Designing a minibinder against a glyoxalase-family domain

The target, a glyoxalase/fosfomycin resistance/dioxygenase domain-containing protein, posed a problem of covering nonpolar side chains spread over strands, a helix and loops, while accommodating the polar groups among them. A 94-residue minibinder was mutated against this site. All structures and binding effects described here came from computation, and none was measured.

Target sequence: MQLNHYLNFQGQAEQAFNFYKSVFGGEFGMLSRYGDMPAPEGVTLSEADKNLVLHVSLPINEYTVLMASDTNDQFCAPNSVFTQGNNHYISINLEKDEQEKAKQLFDALSVNGQIEMPLEKTFWGALYGAFTDQFGIKWMVNCQLDT

Starting binder: SAEFERELLSVVGRAILVRAAYRAVEARADDDDDDGEDGEEVRERARALRRSARQLLREFRELHRRDPKGVQRLLESIPGAFAFIKFIYDLAAQ

This is the structural model for those sequences.
């Protein structure tokens, strides 16, 4: 069994995923906007709506893919309402030989965000920190330390 | 394939757009005082959207025939995608 993250934004999905790509590296698996397709008969798209992301994917590694859509009142899934929450974190867990990567990821992802707990050694022997990024996504970075 | 996934995403995206437009048409029809030109414009737009739904359903059926498991995998990975396709099916039948 594998869990994946599917994020929702209110128009910033492409900007956010360009940022995540600059931090994690790699290439988008998909990036599709409503303006990338011909408007159906009977539909008028505003320029703003054309730039909304239908679907974007960023593979992080062999087992983890980040995905997102833009949503609004018109384009949301049935029975769905966007609400920005504070009750969910994405945890980045790193091995003991990846301490420099943990620092790099923490510093890069937290740019223009809000650090909730600075990246520091904990009493249980890990390098740990938490923050909200500039797009409102909440992250933890956890790296085991050598004995 | 990448081309297959782009074609299917296009169908899903256009289905979302048709649904959004049709819901707007329904809201105006409910407030319609039947003053002729405005009422006929609303009905013509509804007919255009039903034509779009029938075209999208034909495209979807062809993609499904080509790779039914590929359709299932993509629709399962996008929240609400099945509901948008169901909407197109229902609208096309009107």
């Amino acid at each position: 069994m594998q869990l994946n993250h599917y994020l929702n934004f209110q128009g910033q999905a492409e900007q956010a995923f360009n940022f995540y790509k600059s931090v994690f590296g790699g290439e988008f698996g998909m990036l599709s906007r409503y303006g990338d397709m011909p408007a159906p008969e009977g539909v008028t798209l505003s320029e703003a709506d054309k730039n909304l992301v239908l679907h974007v994917s960023l593979p992080i590694n062999e087992y983890t893919v980040l995905m997102a859509s833009d949503t609004n009142d018109q384009f949301c899934a049935p029975n769905s309402v966007f609400t920005q929450g504070n009750n969910h974190y994405i945890s980045i867990n790193l091995e003991k030989d990846e301490q420099e990567k943990a620092k790099q990821l923490f510093d890069a992802l937290s740019v223009n965000g809000q650090i909730e707990m600075p990246l520091e050694k904990t009493f249980w022997g890990a390098l740990y920190g938490a923050f909200t990024d500039q797009f409102g996504i909440k992250w933890m970075v956890n790296c085991q330390l050598d004995t | 394939s990448a081309e297959f996934e782009r074609e299917l995403l296009s169908v899903v995206g256009r289905a979302i757009l048709v649904r959004a437009a049709y819901r707007a048409v329904e809201a105006r029809a409910d407030d319609d005082d039947d003053d002729g030109e405005d009422g006929e414009e609303v009905r013509e737009r509804a007919r255009a959207l039903r034509r779009s739904a029938r075209q999208l359903l034909r495209e979807f059926r062809e993609l499904h025939r080509r790779d039914p498991k590929g359709v299932q995998r993509l629709l399962e990975s996008i929240p609400g995608a099945f509901a948008f396709i169901k909407f197109i099916y229902d609208l096309a039948a009107q």

The first design combined L17->K and L49->Q. L17, in the binder's first helix, had nestled among target Y34, P40, V43, L45 and F75, and L49, in the second, had rested on target G42. The result was probably a far worse binder. No reliable pose emerged, and placing a charge in so nonpolar a pocket was the likeliest cause.

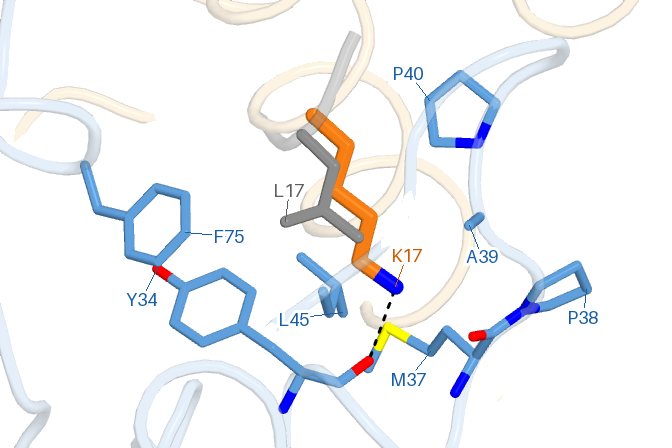
L17->K near target Y34, P40, L45 and F75, with the old side chain gray, the new one orange and target residues blue. Here and below, any dashes link polar atoms that lie close in one sampled model; the text follows the consensus of the predictions, so the two can differ.

The next design carried G13->I and L49->S. G13, in the first helix, had just grazed target Y34, M37 and L54, while L49 lay on target G42. The prediction read as a large loss in affinity. The binder's placement became uncertain, perhaps because isoleucine needed room that glycine had left free, though the serine could also have contributed.

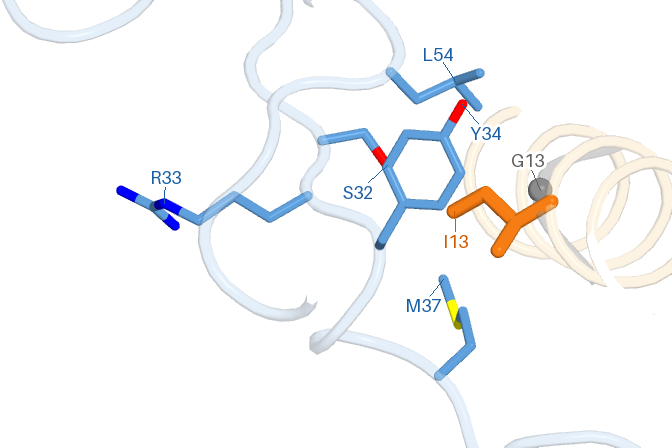
G13->I beside target Y34, M37 and L54.

R45->Q and H64->E both altered the second helix. R45 had hydrogen-bonded to the backbone of target G42, and H64 had no lasting contact. In predicted binding, this design outperformed the starting one. Q45 kept the hydrogen bond and also packed against G42, while E64 stayed off the target. The shorter, neutral amide may have fitted the loop more closely, although the mutations were not tested separately. Both were carried forward.

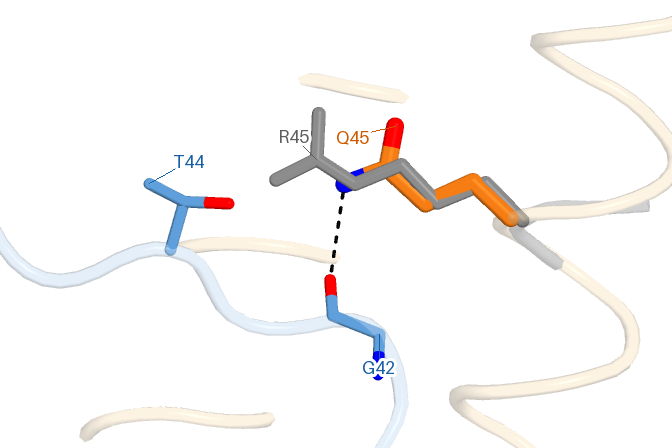
R45->Q beside target G42 and T44.

L9->Y and V18->P followed, in the first helix. L9 had lain against target M30, L54 and H55, and V18 against target P40. The modelled association was much weaker than in the best design so far. No dependable pose was found. Proline lacks the backbone NH that a helix uses for hydrogen bonding, which made it the stronger suspect.

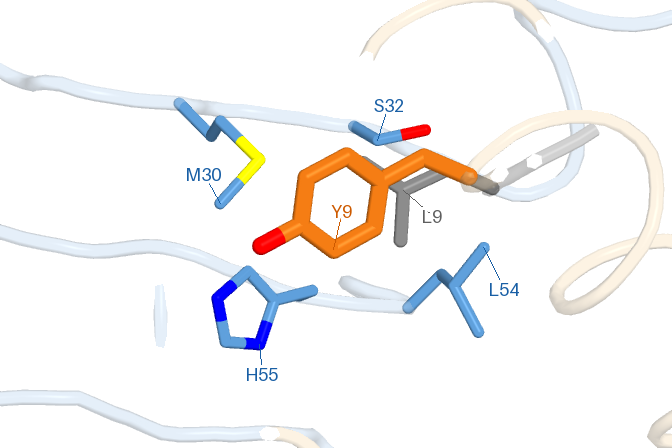
L9->Y, laid onto the earlier design's pose, with target M30, S32, L54 and H55.

Another design paired R14->K with L17->R. Binder R14 had packed on target M37 and P40, and L17 had filled the pocket between target Y34 and F75. The computed verdict was a heavy loss. K14 shifted to target P38 and P40. R17 hydrogen-bonded to the backbone of target Y34 and M37 but gave up packing on P40 and V43. The new bonds probably could not repay the cost of burying a charge.

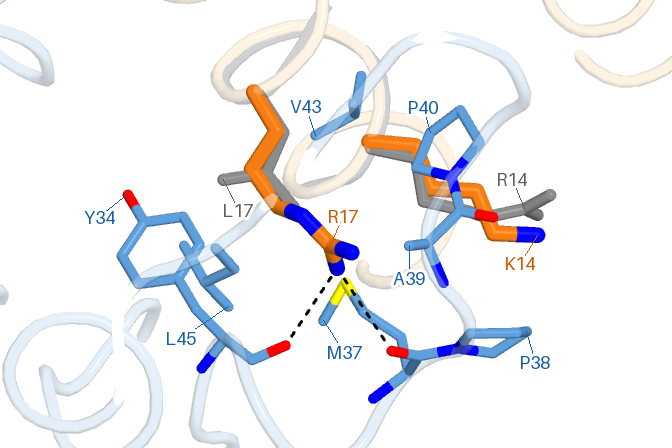
L17->R and R14->K among target Y34, M37, P38, P40 and V43.

L9->Y returned with R14->E, replacing the leucine on target M30, L54 and H55 and the arginine on target M37 and P40. This was likely a worse binder. Both new residues kept those neighbors, and Y9 added a hydrogen bond to H55, but binder I78 lost its hold on that histidine. The tyrosine may have displaced it, or the charge reversal may have been unfavorable. That a pose survived here pointed to proline as the greater problem in the earlier tyrosine design.

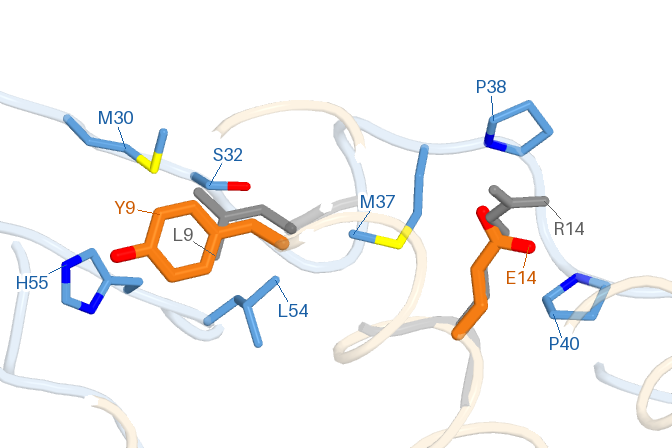
L9->Y and R14->E with target M30, M37, P40, L54 and H55.

L9->A and L49->H changed the leucines facing the target's strands and its G42, respectively. The calculation suggested a loss in affinity. H49 still packed on G42, but A9 only brushed the strands, and binder R14, L17 and A20 lost contact with target M37, V43 and Q74, in that order. Alanine was probably too small to support this end of the helix.

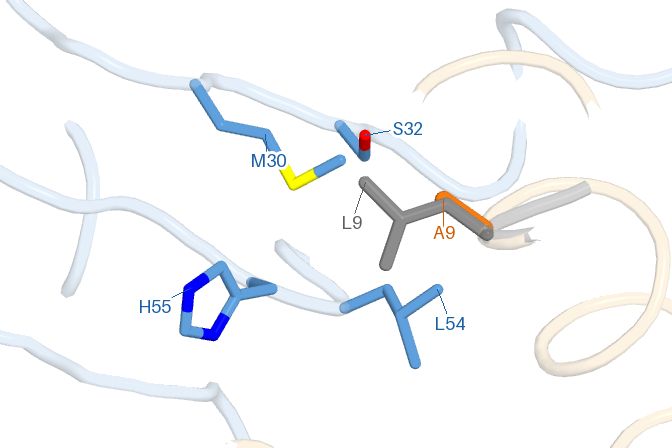
L9->A facing target M30, S32, L54 and H55.

G13->V came with A48->N. The glycine had sat close to target Y34, M37 and L54, and A48, in the second helix, had touched target E41. Predicted binding fell far short of the best design so far. Again there was no trustworthy pose. Both branched replacements for G13 had now fared badly, suggesting a tight space, although each had a companion mutation.

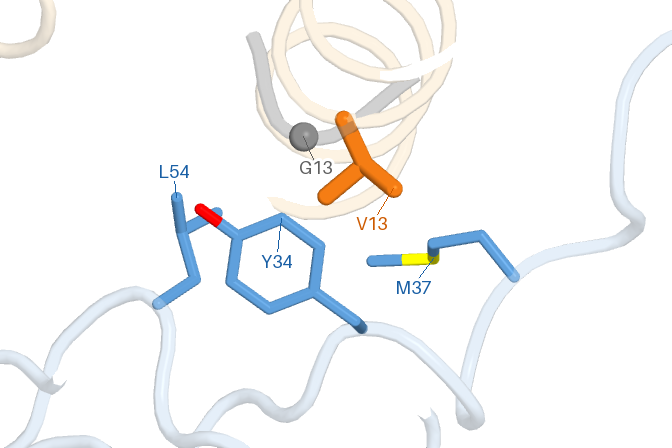
G13->V beside target Y34, M37 and L54.

R19->P and R23->E replaced first-helix arginines that had skimmed the target, R19 at Q74, C76 and P78, and R23 at D73. The complex was expected to be much weaker. Neither new residue held a contact, and binder A83 and F84, in the fourth helix, came away from the target loop bearing A77 and P78. Proline may have distorted the first helix, and glutamate may have been repelled by D73.

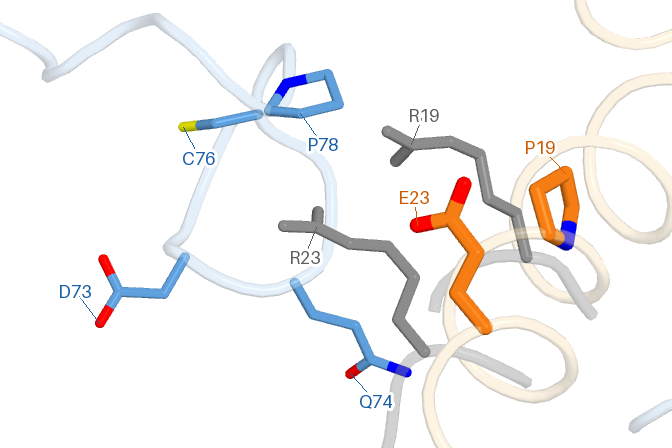
R19->P and R23->E near target D73, Q74, C76 and P78.

The next pair was S77->M and F82->R. Binder S77, in the third helix, had scarcely reached target Y6 and M67, and F82, in the fourth, had no steady partner. The predicted verdict was a gain. M77 packed on target H55 and M67, R82 made no lasting contact, and binder L9 slipped off target M30. Methionine's long, flexible, nonpolar side chain plausibly bridged a gap that serine could not, though its share of the gain was not isolated. Both mutations joined the best design so far.

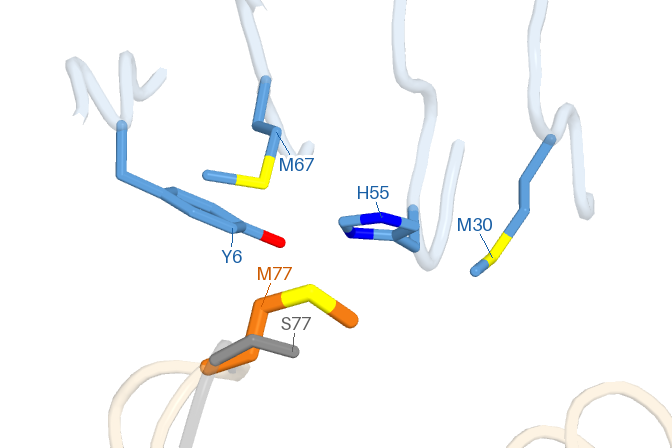
S77->M with target Y6, M30, H55 and M67.

R6->M, in the first helix, and D35->G, in a binder loop, replaced residues with no regular target contact. The change was probably neutral for binding. M6 just reached target S32, G35 remained away from the target, and binder M77 lost contact with target H55. Both positions seemed peripheral, and neither mutation was kept.

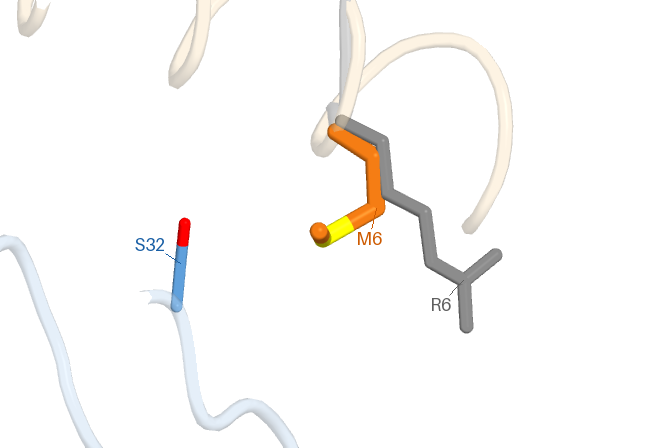
R6->M near target S32.

A2->R was then paired with R19->H. A2, at the start of the first helix, had been clear of the target, whereas R19 by now packed on target P78. The prediction indicated no real difference in affinity. H19 preserved that packing, and R2 hydrogen-bonded to the backbone of target G29. An exposed bond of this kind competes with water and may have added little.

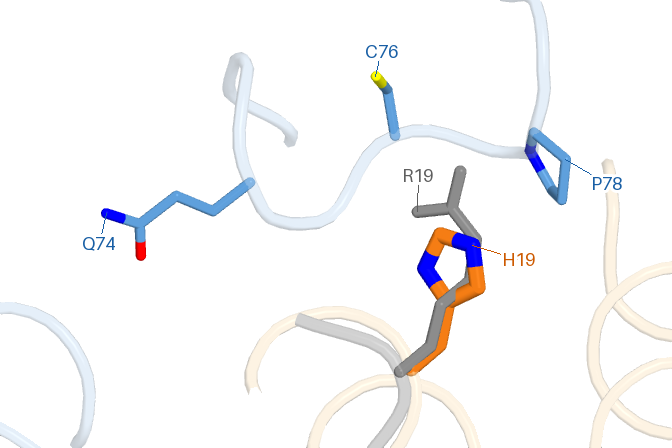
R19->H beside target Q74, C76 and P78.

A2->R and R6->M were next combined, both at positions lacking steady contacts. Modelled binding paralleled that of the best design so far. R2 again bonded to the backbone of target G29 and M6 grazed target S32, reinforcing the impression that this tip of the helix mattered little.

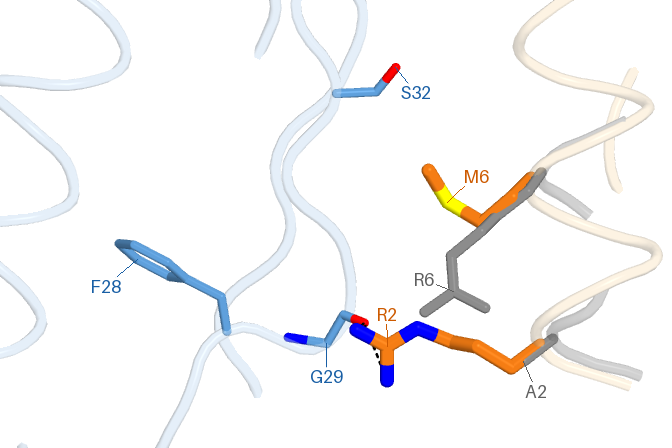
A2->R and R6->M near target F28, G29 and S32.

A2->R also accompanied I16->V, which shortened a first-helix side chain lying against target Y34 and F75. The computed association was about as strong as before. V16 retained both aromatic partners, R2 only brushed target G29, and binder L9, R14 and L74 picked up contacts with target S32, P38 and M30, respectively. Valine apparently preserved enough branched, nonpolar surface. The best design so far still stood without A2->R or its partners.

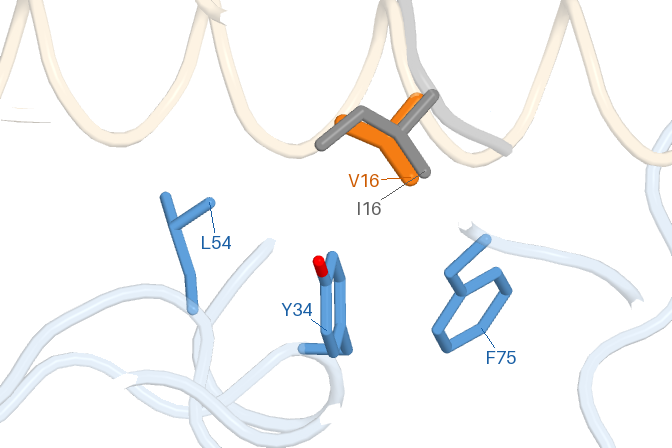
I16->V with target Y34, L54 and F75.

I16->F and I78->N altered the isoleucine on target Y34 and F75 and the one in a binder loop that had packed on target H55. The modelled verdict was a large loss. F16 still met both rings, but N78 left H55, as did binder M77, and binder A20 and A83 lost target Q74 and P78. Polar asparagine may have undone the packing around H55, or the bulky phenylalanine may have pushed the binder outward.

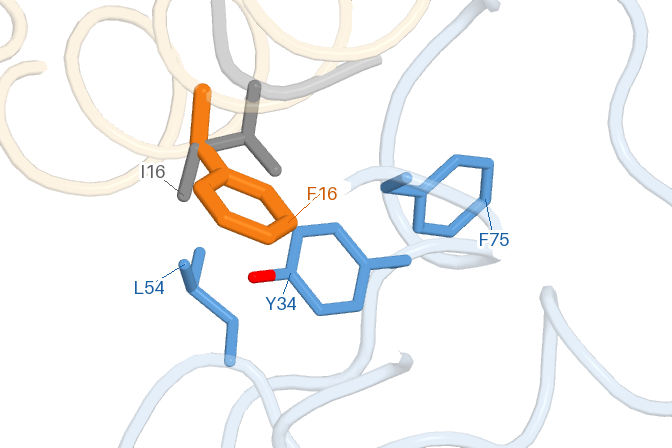
I16->F with target Y34, L54 and F75.

In the design with R14->I and S52->D, the arginine had covered target M37 and P40, and the second-helix serine had hydrogen-bonded to the backbone of target E41. It was probably a poorer binder. I14 kept only P40, with binder S10 taking up M37. D52 added packing and a bond to the backbone of target G42, but brought its negative charge close to E41. That repulsion may have outweighed the extra contacts.

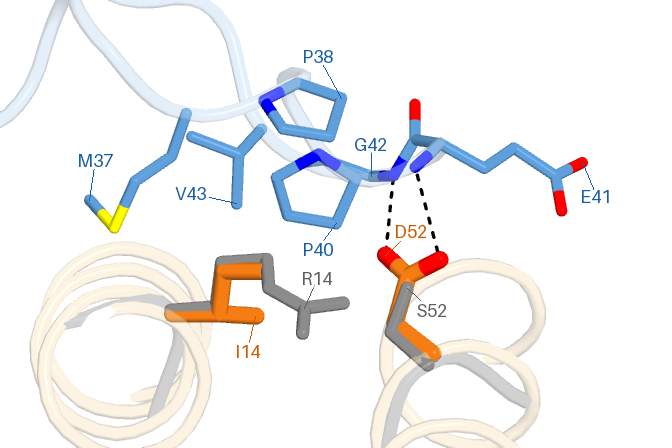
S52->D and R14->I with target M37, P40, E41 and G42.

L9->H and S52->T changed the leucine on target L54 and H55 and the serine bonded to target E41. Affinity was predicted to drop. T52 kept the backbone bond and touched target P40, while H9 added packing on target M30 and a hydrogen bond to target S32. Binder M77, however, lost both target H55 and M67, so the new contacts may have come at the expense of more useful ones.

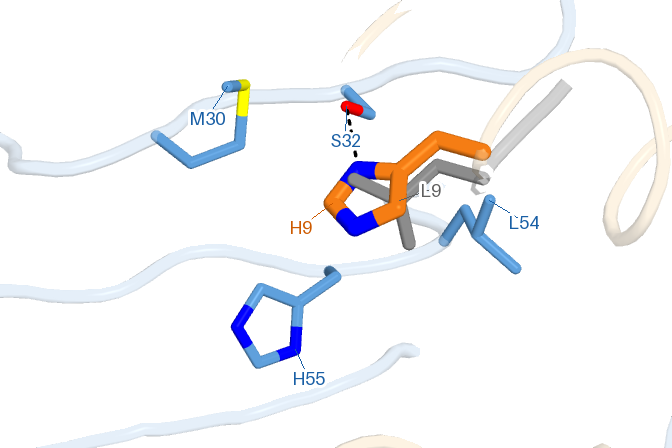
L9->H with target M30, S32, L54 and H55.

I16->T and L17->K replaced neighbors that had both packed on target Y34 and F75, with L17 also reaching target P40, V43 and L45. This design greatly underperformed the best design so far in predicted binding. K17 formed a salt bridge with target D49 but lost P40 and V43, and binder positions 16, 17 and 20 all let go of F75. An ion pair seemed a poor substitute for nonpolar burial.

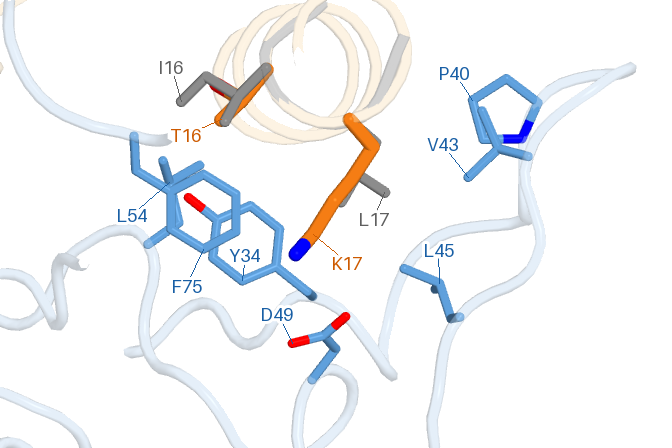
L17->K and I16->T among target Y34, P40, V43, L45, D49 and F75.

The best design overall carried R45->Q, H64->E, S77->M and F82->R. It was predicted to bind far better than the starting design, with a confidently modelled interface.

Final binder: SAEFERELLSVVGRAILVRAAYRAVEARADDDDDDGEDGEEVREQARALRRSARQLLREFRELERRDPKGVQRLLEMIPGARAFIKFIYDLAAQ

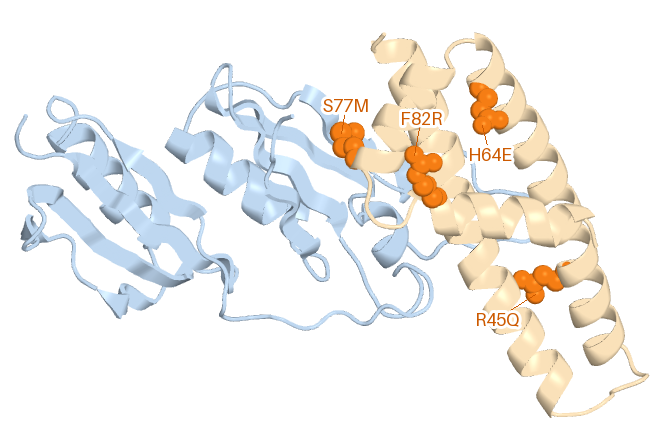
The whole final complex, with the target pale blue, the binder pale orange and side chains that differ from the start as orange spheres.

The predictions favored a nonpolar center on the binder's first helix: leucine at 17 in the pocket of target Y34, P40, V43, L45 and F75, isoleucine or valine at 16, glycine at 13 and leucine at 9 against the target's strands. Binder R14 and V18 covered target P40, methionine at 77 and isoleucine at 78 packed around target H55, and binder A83 and F84 met target P78. Along the target's E41 and G42, the favored design offered neutral hydrogen-bonding groups, Q45 and S52, with a salt bridge from binder R51.

Because mutations came in pairs, individual effects remained inferences. With that caution, the predictions argued against a positive charge at binder position 17, branched side chains at 13, proline within the first helix, an acid beside target E41, and added hydrogen bonds that came at the cost of nonpolar packing.